Substitutions in a minibinder against a Sparassis crispa protein

The target is the alcohol dehydrogenase-like N-terminal domain-containing protein of Sparassis crispa.

Target sequence: MPAQQKALIVRYKQGPFVIRAVDIPTPGFGELLVKVESSALNPVDWKMQTRGIFITEYPAVLGLDAAGIVVGFGRRVSGFAIGDRVFTEGAFDNAHATFQQYILADADITAKVCTQHAMCPCLPLR

Starting minibinder: QEIVFTIGNDLVRLEEAEEEDGWDLVVTIRHPDGRESEFPANAAPSREDAIRMGRLLAELHSN

This is the structural model for those sequences.
């Protein structure tokens, strides 16, 4: 049986956000699996839900950005390790949308980040 | 306005405010190990939608 997680989904056009169990996606070529620690719900996400725009299939997972922890990766991924903190952009498909516990991320548009609790000087957050 | 509660061992804080284009909400989850997770939800269509979203985000990301 496939491993499952929780996701915030819209089940039908203009339907409410609800939590449902969904499969944890498997990272493919050039992809990371990221456990989400932060994701913003932005005005466009409410518009997608309330107006039913930009969604091509239901049920849909939404969300267009996330920060989190690398917990896996697929083939041909270099420069990342399990436990790395990262920021990435989501996409309009359910595997890369960010309102779920685990997402796929394209390594080419994913960046390592420092947190306010890290001794890394690259991104002082305050 | 803020609402504070727990889910399991996680401490959840919902902070909401009315803005020009809707209601903003930030969910902060403090885990037992001291890590914090943060989930902003901006421009909700109503205060009720913002609070409902805050509780959903808390449930989604709490242990």
């Amino acid at each position: 049986m496939p491993a499952q997680q929780k996701a915030l989904i819209v089940r039908y056009k203009q339907g409410p956000f609800v939590i449902r169990a969904v499969d944890i996606p498997t990272p493919g070529f050039g992809e990371l699996l990221v456990k989400v620690e932060s994701s913003a719900l932005n005005p466009v996400d409410w518009k997608m839900q309330t107006r039913g725009i930009f969604i091509t299939e239901y049920p849909a997972v939404l969300g267009l950005d996330a920060a989190g922890i690398v917990v896996g990766f697929g083939r041909r991924v270099s420069g990342f390790a399990i436990g790395d903190r990262v920021f990435t952009e989501g996409a309009f498909d359910n595997a890369h949308a960010t309102f779920q516990q685990y997402i796929l991320a394209d390594a080419d548009i994913t960046a390592k980040v420092c947190t306010q609790h890290a001794m890394c000087p690259c991104l002082p957050l305050r | 306005q803020e609402i504070v509660f727990t889910i399991g061992n996680d401490l959840v804080r919902l902070e909401e405010a009315e803005e020009e284009d809707g209601w903003d909400l930030v969910v902060t989850i403090r885990h037992p190990d001291g890590r914090e997770s943060e989930f902003p939800a901006n421009a909700a269509p109503s205060r009720e939608d913002a609070i409902r979203m805050g509780r959903l985000l808390a449930e989604l990301h709490s242990n």

All structures and effects on binding described here are computational predictions, not measurements.

Round 1. E38K/A41F makes the modelled interaction weaker than that of the starting design, which remains the reference. Both positions lie in the binder's fourth strand. K38 keeps the backbone hydrogen bond to target S38 and adds one to the main chain of target E37. F41 rests against target L41 and W46, where alanine only grazed L41. Binder R35 now lies near target K35, a possible repulsion, but the cause of the loss is unresolved.

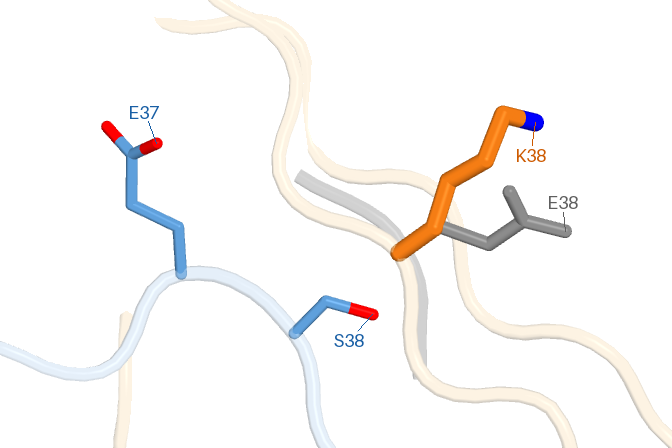
E38K beside target E37 and S38, with the old side chain in gray, the new one in orange and target residues in blue. Only one of the repeated predictions is pictured each time, with dashes for its possible hydrogen bonds; the description keeps to bonds found in a majority of the models.

Round 2. R35E/A41F/D49E is predicted to impair binding. Reversing the charge at binder position 35 replaces a salt bridge to target E37 with a like-charge approach, although a new bridge forms to target R85. F41 again meets target L41, while E49, in the binder's helix, nearly loses the contact that aspartate made with target W46. Any of these could contribute, and none is kept.

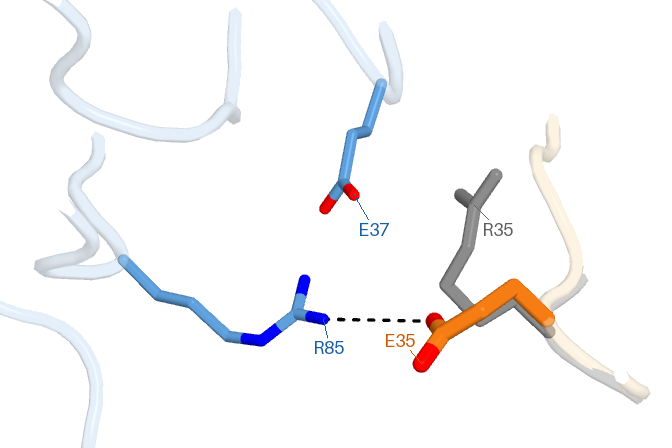
R35E with target E37 and R85.

Round 3. E38R/N42E leaves predicted binding about the same, so the reference stands. Like lysine, binder R38 adds a main-chain hydrogen bond to target E37. Binder E42 preserves the backbone bonds to target L41 and W46 and reaches target P43. The substitutions may be individually neutral or may cancel.

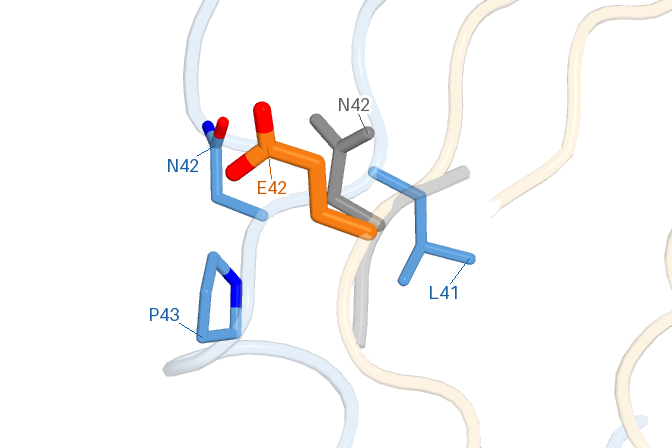
Binder N42E with target L41, N42 and P43.

Round 4. A44W gives a predicted loss and is dropped. Alanine at this strand position sits against target W46, and tryptophan reaches target L41 as well. Some neighbouring contacts form, but binder N42 and D49 lose their hold on target W46, and binder R52 loses its hydrogen bond to the backbone of target F17. The large ring probably disturbs a close fit around W46.

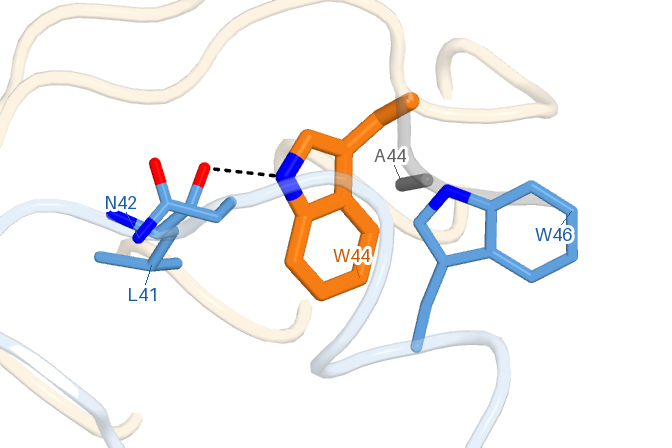
A44W with target L41, N42 and W46.

Round 5. With E38R/P40W, the modelled interaction gets stronger, and this design becomes the reference. Binder W40 retains proline's contact with target A40 and main-chain bond to target L41, and adds a main-chain bond to target S39. R38 adds its bond to target E37, and binder N42 now hydrogen-bonds to target N42. Proline has no backbone NH, so replacing it plausibly lets the two strands pair more fully, though neither substitution is tested alone.

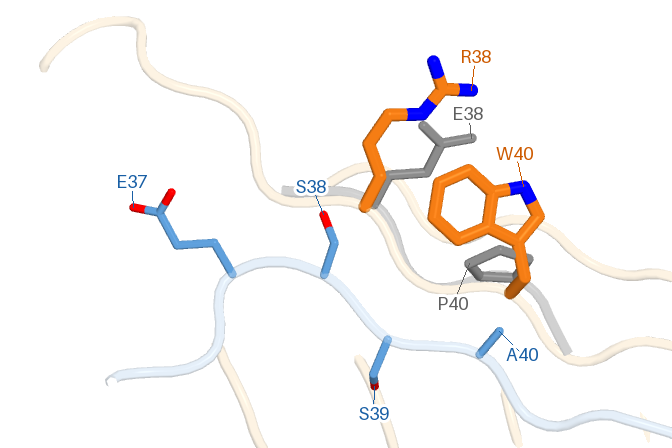
P40W and E38R alongside target E37, S38, S39 and A40.

Round 6. F39D/P45S/L60V produces a large predicted loss. Binder F39 lay along target E37, S38 and S39, whereas aspartate only hydrogen-bonds to S39. In the binder's loop, S45 gives up proline's contact with target W46. In the helix, V60 shifts from target K6 and A7 to L8, I19 and Q100. Binder contacts with target P43 and the F17 backbone also disappear. Reduced nonpolar coverage is a likely explanation, and the reference is retained.

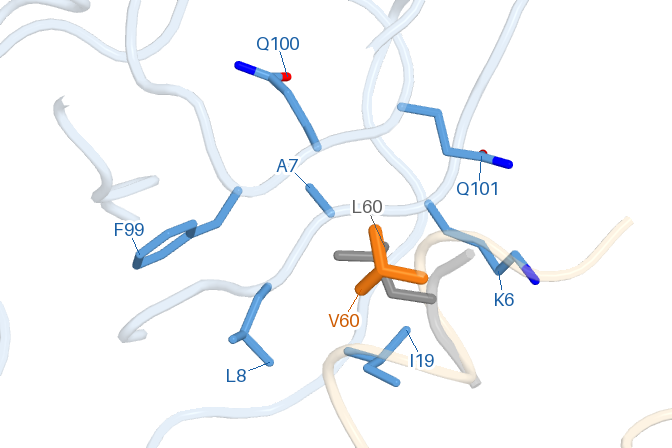
L60V among target K6, A7, L8, I19, F99, Q100 and Q101.

Round 7. Predicted binding is essentially unchanged by R38Q/M53S, which is not adopted. Binder Q38 keeps the main-chain bond to target E37 but loses the bond to S38. Binder M53 spanned target L8, F17, L41 and W46, whereas serine reaches only W46. The contacts do not explain why removing so much packing is tolerated.

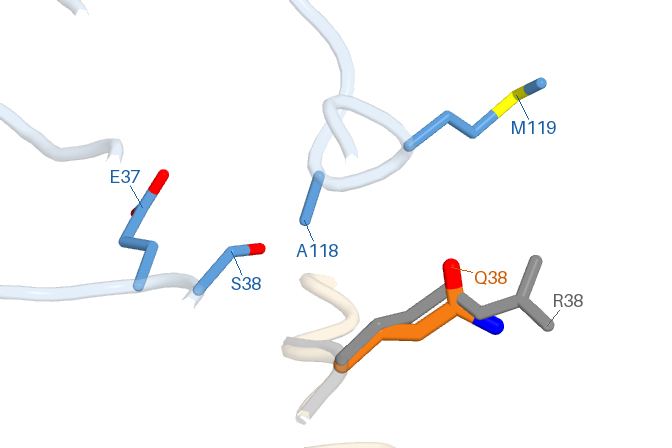
R38Q with target E37, S38, A118 and M119.

Round 8. L56F/H61F weakens the modelled interaction and is set aside. Both positions are in the binder's helix. F56 meets the same target residues as leucine, L8, F17 and I19, while F61 adds target Q100 to histidine's contact with V36. Binder R52 loses its bond to the target F17 backbone, perhaps because an added ring shifts the helix.

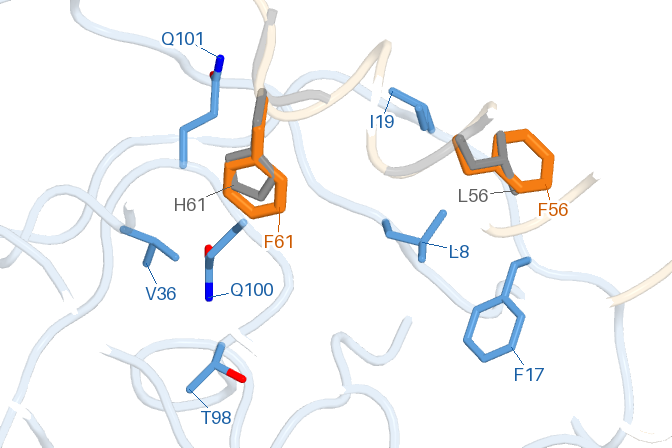
L56F and H61F with target L8, F17, I19, V36, T98, Q100 and Q101.

Round 9. L56F/L60V/S62Y is predicted to impair binding severely, leaving the reference in place. Binder F56 now misses target F17, V60 adds target I19 and Q100, and the loop residue Y62 loses serine's marginal contact with target K6. Binder D49 and R52 also disengage from target W46 and F17, respectively. Both designs containing F56 lose the R52 bond, which suggests that leucine fits better.

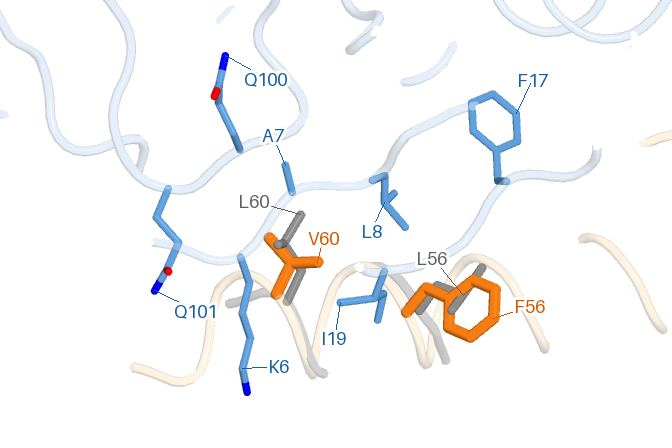
L60V and L56F with target K6, A7, L8, F17, I19, Q100 and Q101.

Round 10. A large predicted loss follows F39M/L60Q, and both substitutions are discarded. Binder M39 still touches target S38 and S39 but no longer E37. Binder Q60 keeps leucine's contacts and adds target I19, while the bond from binder R52 to target F17 is again absent. A flexible chain may cover the target strand less well than a flat ring, and an amide may suit position 60 poorly.

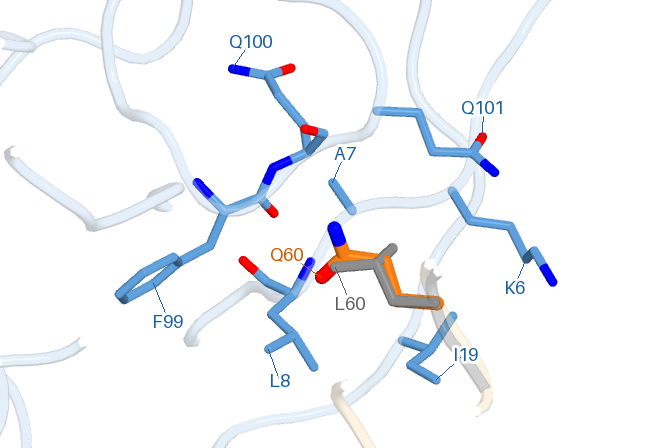
L60Q surrounded by target K6, A7, L8, I19, F99, Q100 and Q101.

Round 11. The modelled interaction gets weaker with A41T/L57M/L60R, so the reference holds. Binder T41 settles against target W46, and M57, in the helix, keeps leucine's contact with target L41. Binder R60 extends to target L8, I19 and Q100, but binder H61 leaves target V36. A positive charge beside target K6 and these nonpolar side chains may cost more than the extra reach returns.

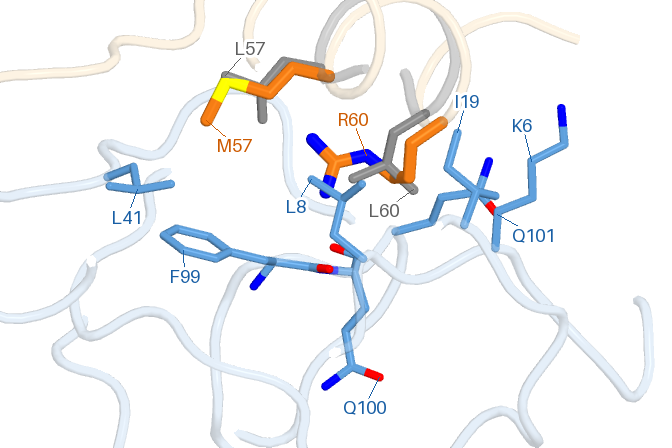
L60R and L57M with target K6, L8, I19, L41, F99, Q100 and Q101.

Round 12. N42E alone is predicted to impair binding and is not kept. Glutamate preserves the binder's backbone bonds to target L41 and W46 and touches target P43, but loses asparagine's hydrogen bond to target N42. That loss, or the added charge, may be responsible. In hindsight, E38R may have offset such a cost in round 3.

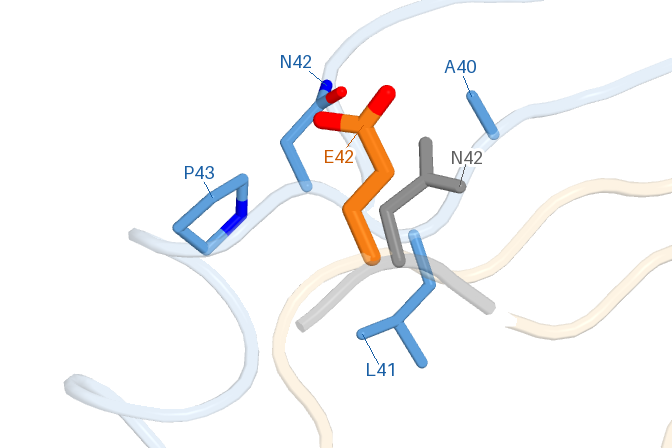
Binder N42E with target A40, L41, N42 and P43.

Round 13. S37L/N42L/L57M yields a predicted gain and becomes the reference. Binder L37 lies against target E37, as serine did. Binder L42 keeps the backbone bonds and exchanges the hydrogen bond to target N42 for contact with target P124, while M57 only brushes target L8 and L41. The credit cannot be divided, but the bond to target N42 appears dispensable, suggesting that a nonpolar side chain suits position 42 better than a charged one.

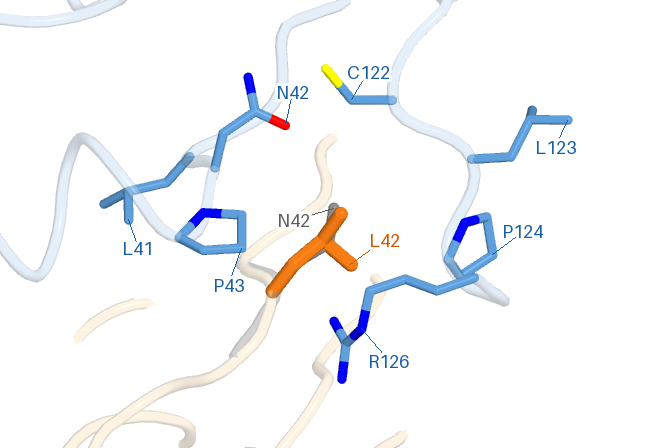
Binder N42L with target L41, N42, P43, C122, L123, P124 and R126.

Round 14. H61F on its own is predicted to improve binding and is carried forward. Histidine touched target V36, and phenylalanine also reaches target F99 and Q100. Binder F39 gains contact with V36, and binder M57 with F99, so the less polar ring seems to complete a hydrophobic cluster. This points to L56F as the liability in round 8, although the reference then was different.

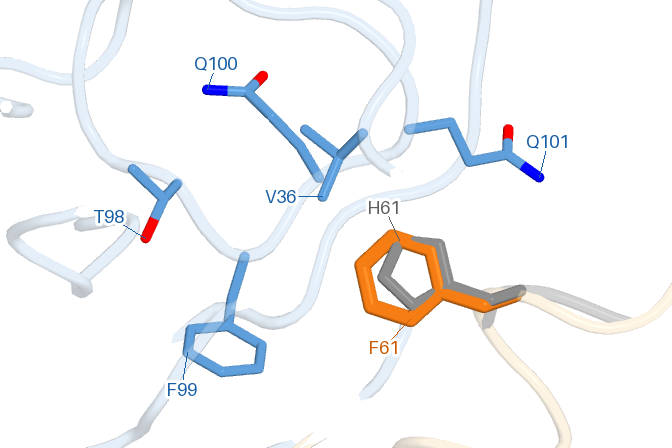
H61F with target V36, T98, F99, Q100 and Q101.

Round 15. L60Q, now tested singly, brings a predicted loss and is dropped. Glutamine keeps leucine's contacts, hydrogen-bonds to the backbone of target K6 and reaches target L8, I19 and Q100, while binder M53 loses target L8. The new bond probably does not repay the cost of placing a polar amide among nonpolar side chains.

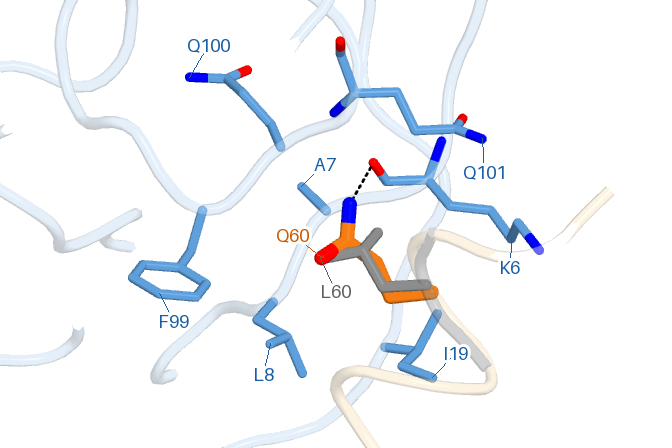
L60Q with target K6, A7, L8, I19, F99, Q100 and Q101.

Round 16. L37T/A43D makes the modelled interaction much weaker, and the reference stays. Binder T37 and D43 still touch target E37 and P43, respectively. Elsewhere, the reference's salt bridges from binder D21 and D24 to target R126 vanish, as does the contact of binder W40 with target P124. A carboxylate pressed against nonpolar P43 might displace this edge of the binder, though T37 could also contribute.

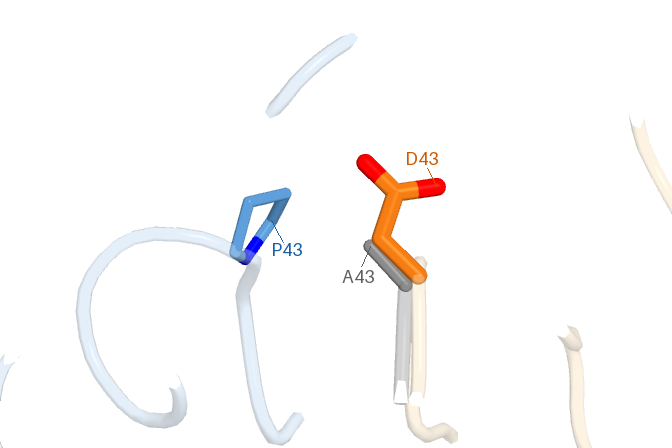
A43D beside target P43.

Round 17. A44R causes a large predicted loss and is rejected. Arginine still meets target W46, but binder L42 loses its backbone bond to that residue and binder D49 loses contact with it. Binder W40 also leaves target P124, and new contacts with target F99 and L41 do not compensate. Tryptophan disrupted the same W46 contacts, so position 44 appears to have little spare room.

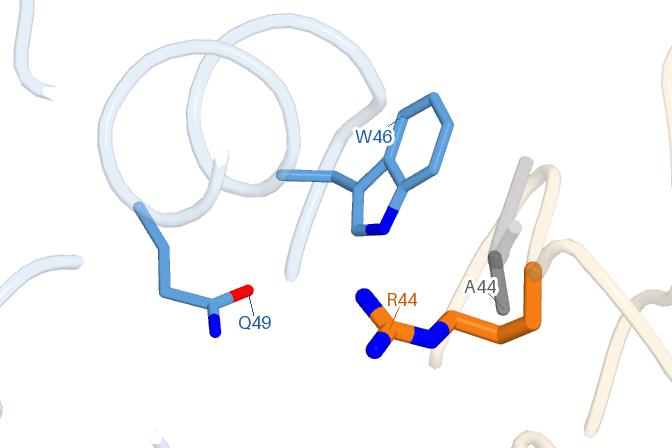
A44R with target W46 and Q49.

Round 18. A41K/L56I/L60E is predicted to impair binding greatly and is not adopted. The complex is too uncertain for new contacts to be assigned. In the reference, binder A41 grazes target L41 and W46, L56 covers target L8, F17 and I19, and L60 lies against target K6 and A7. Introducing charges and a β-branched helix residue into these largely nonpolar surroundings plausibly spoils the fit.

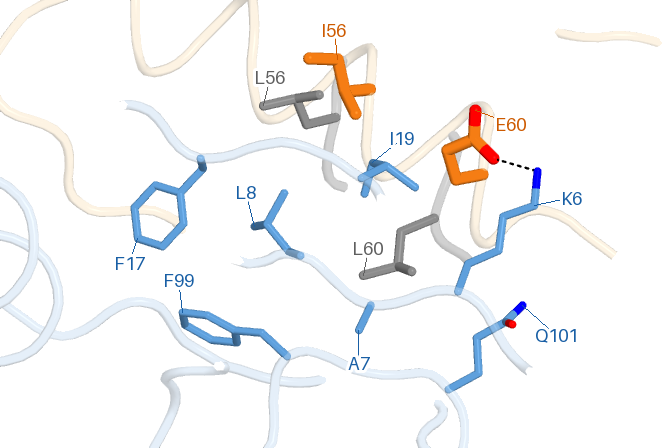
L60E and L56I with target K6, A7, L8, F17, I19, F99 and Q101.

The best design is the reference from round 14. It carries S37L/E38R/P40W/N42L/L57M/H61F, has a confidently modelled interface and is predicted to bind far more strongly than the starting design.

Final minibinder: QEIVFTIGNDLVRLEEAEEEDGWDLVVTIRHPDGRELRFWALAAPSREDAIRMGRLMAELFSN

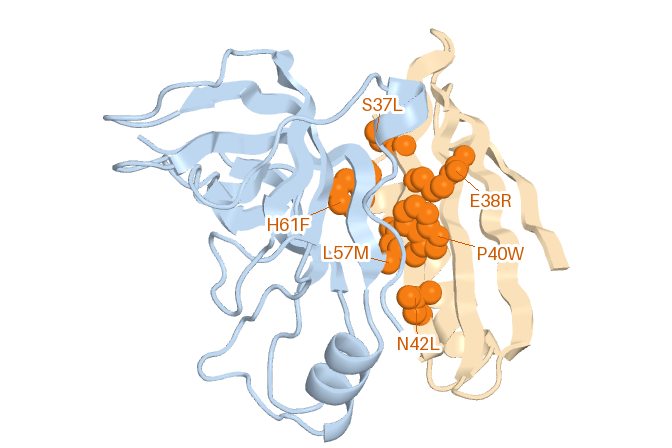
The final complex, with the target in pale blue, the binder in pale orange and side chains that differ from the start as orange spheres.

Against this target, the predictions favor a binder strand that pairs with target E37 to L41 through the backbone of positions 38, 40 and 42. The preferred strand has an aromatic ring at 39, tryptophan in place of proline at 40 and leucine at 42, the last two reaching target P124. Alanine at 44 is favored beside target W46, as, less certainly, is alanine at 41 and 43. Binder D21 and D24 pair with target R126, although their contribution is untested.

In the binder's helix, the predictions favor leucine at 56 against target L8, F17 and I19, leucine at 60 against target K6 and A7, and phenylalanine at 61 against target V36, F99 and Q100. Position 53 seems more tolerant than its contacts imply. The clearest things to avoid are bulk at 44, glutamate at 42 and glutamine at 60. Evidence from combined substitutions also argues against a ring at 56, charge at 43 or 60, and removing the ring at 39.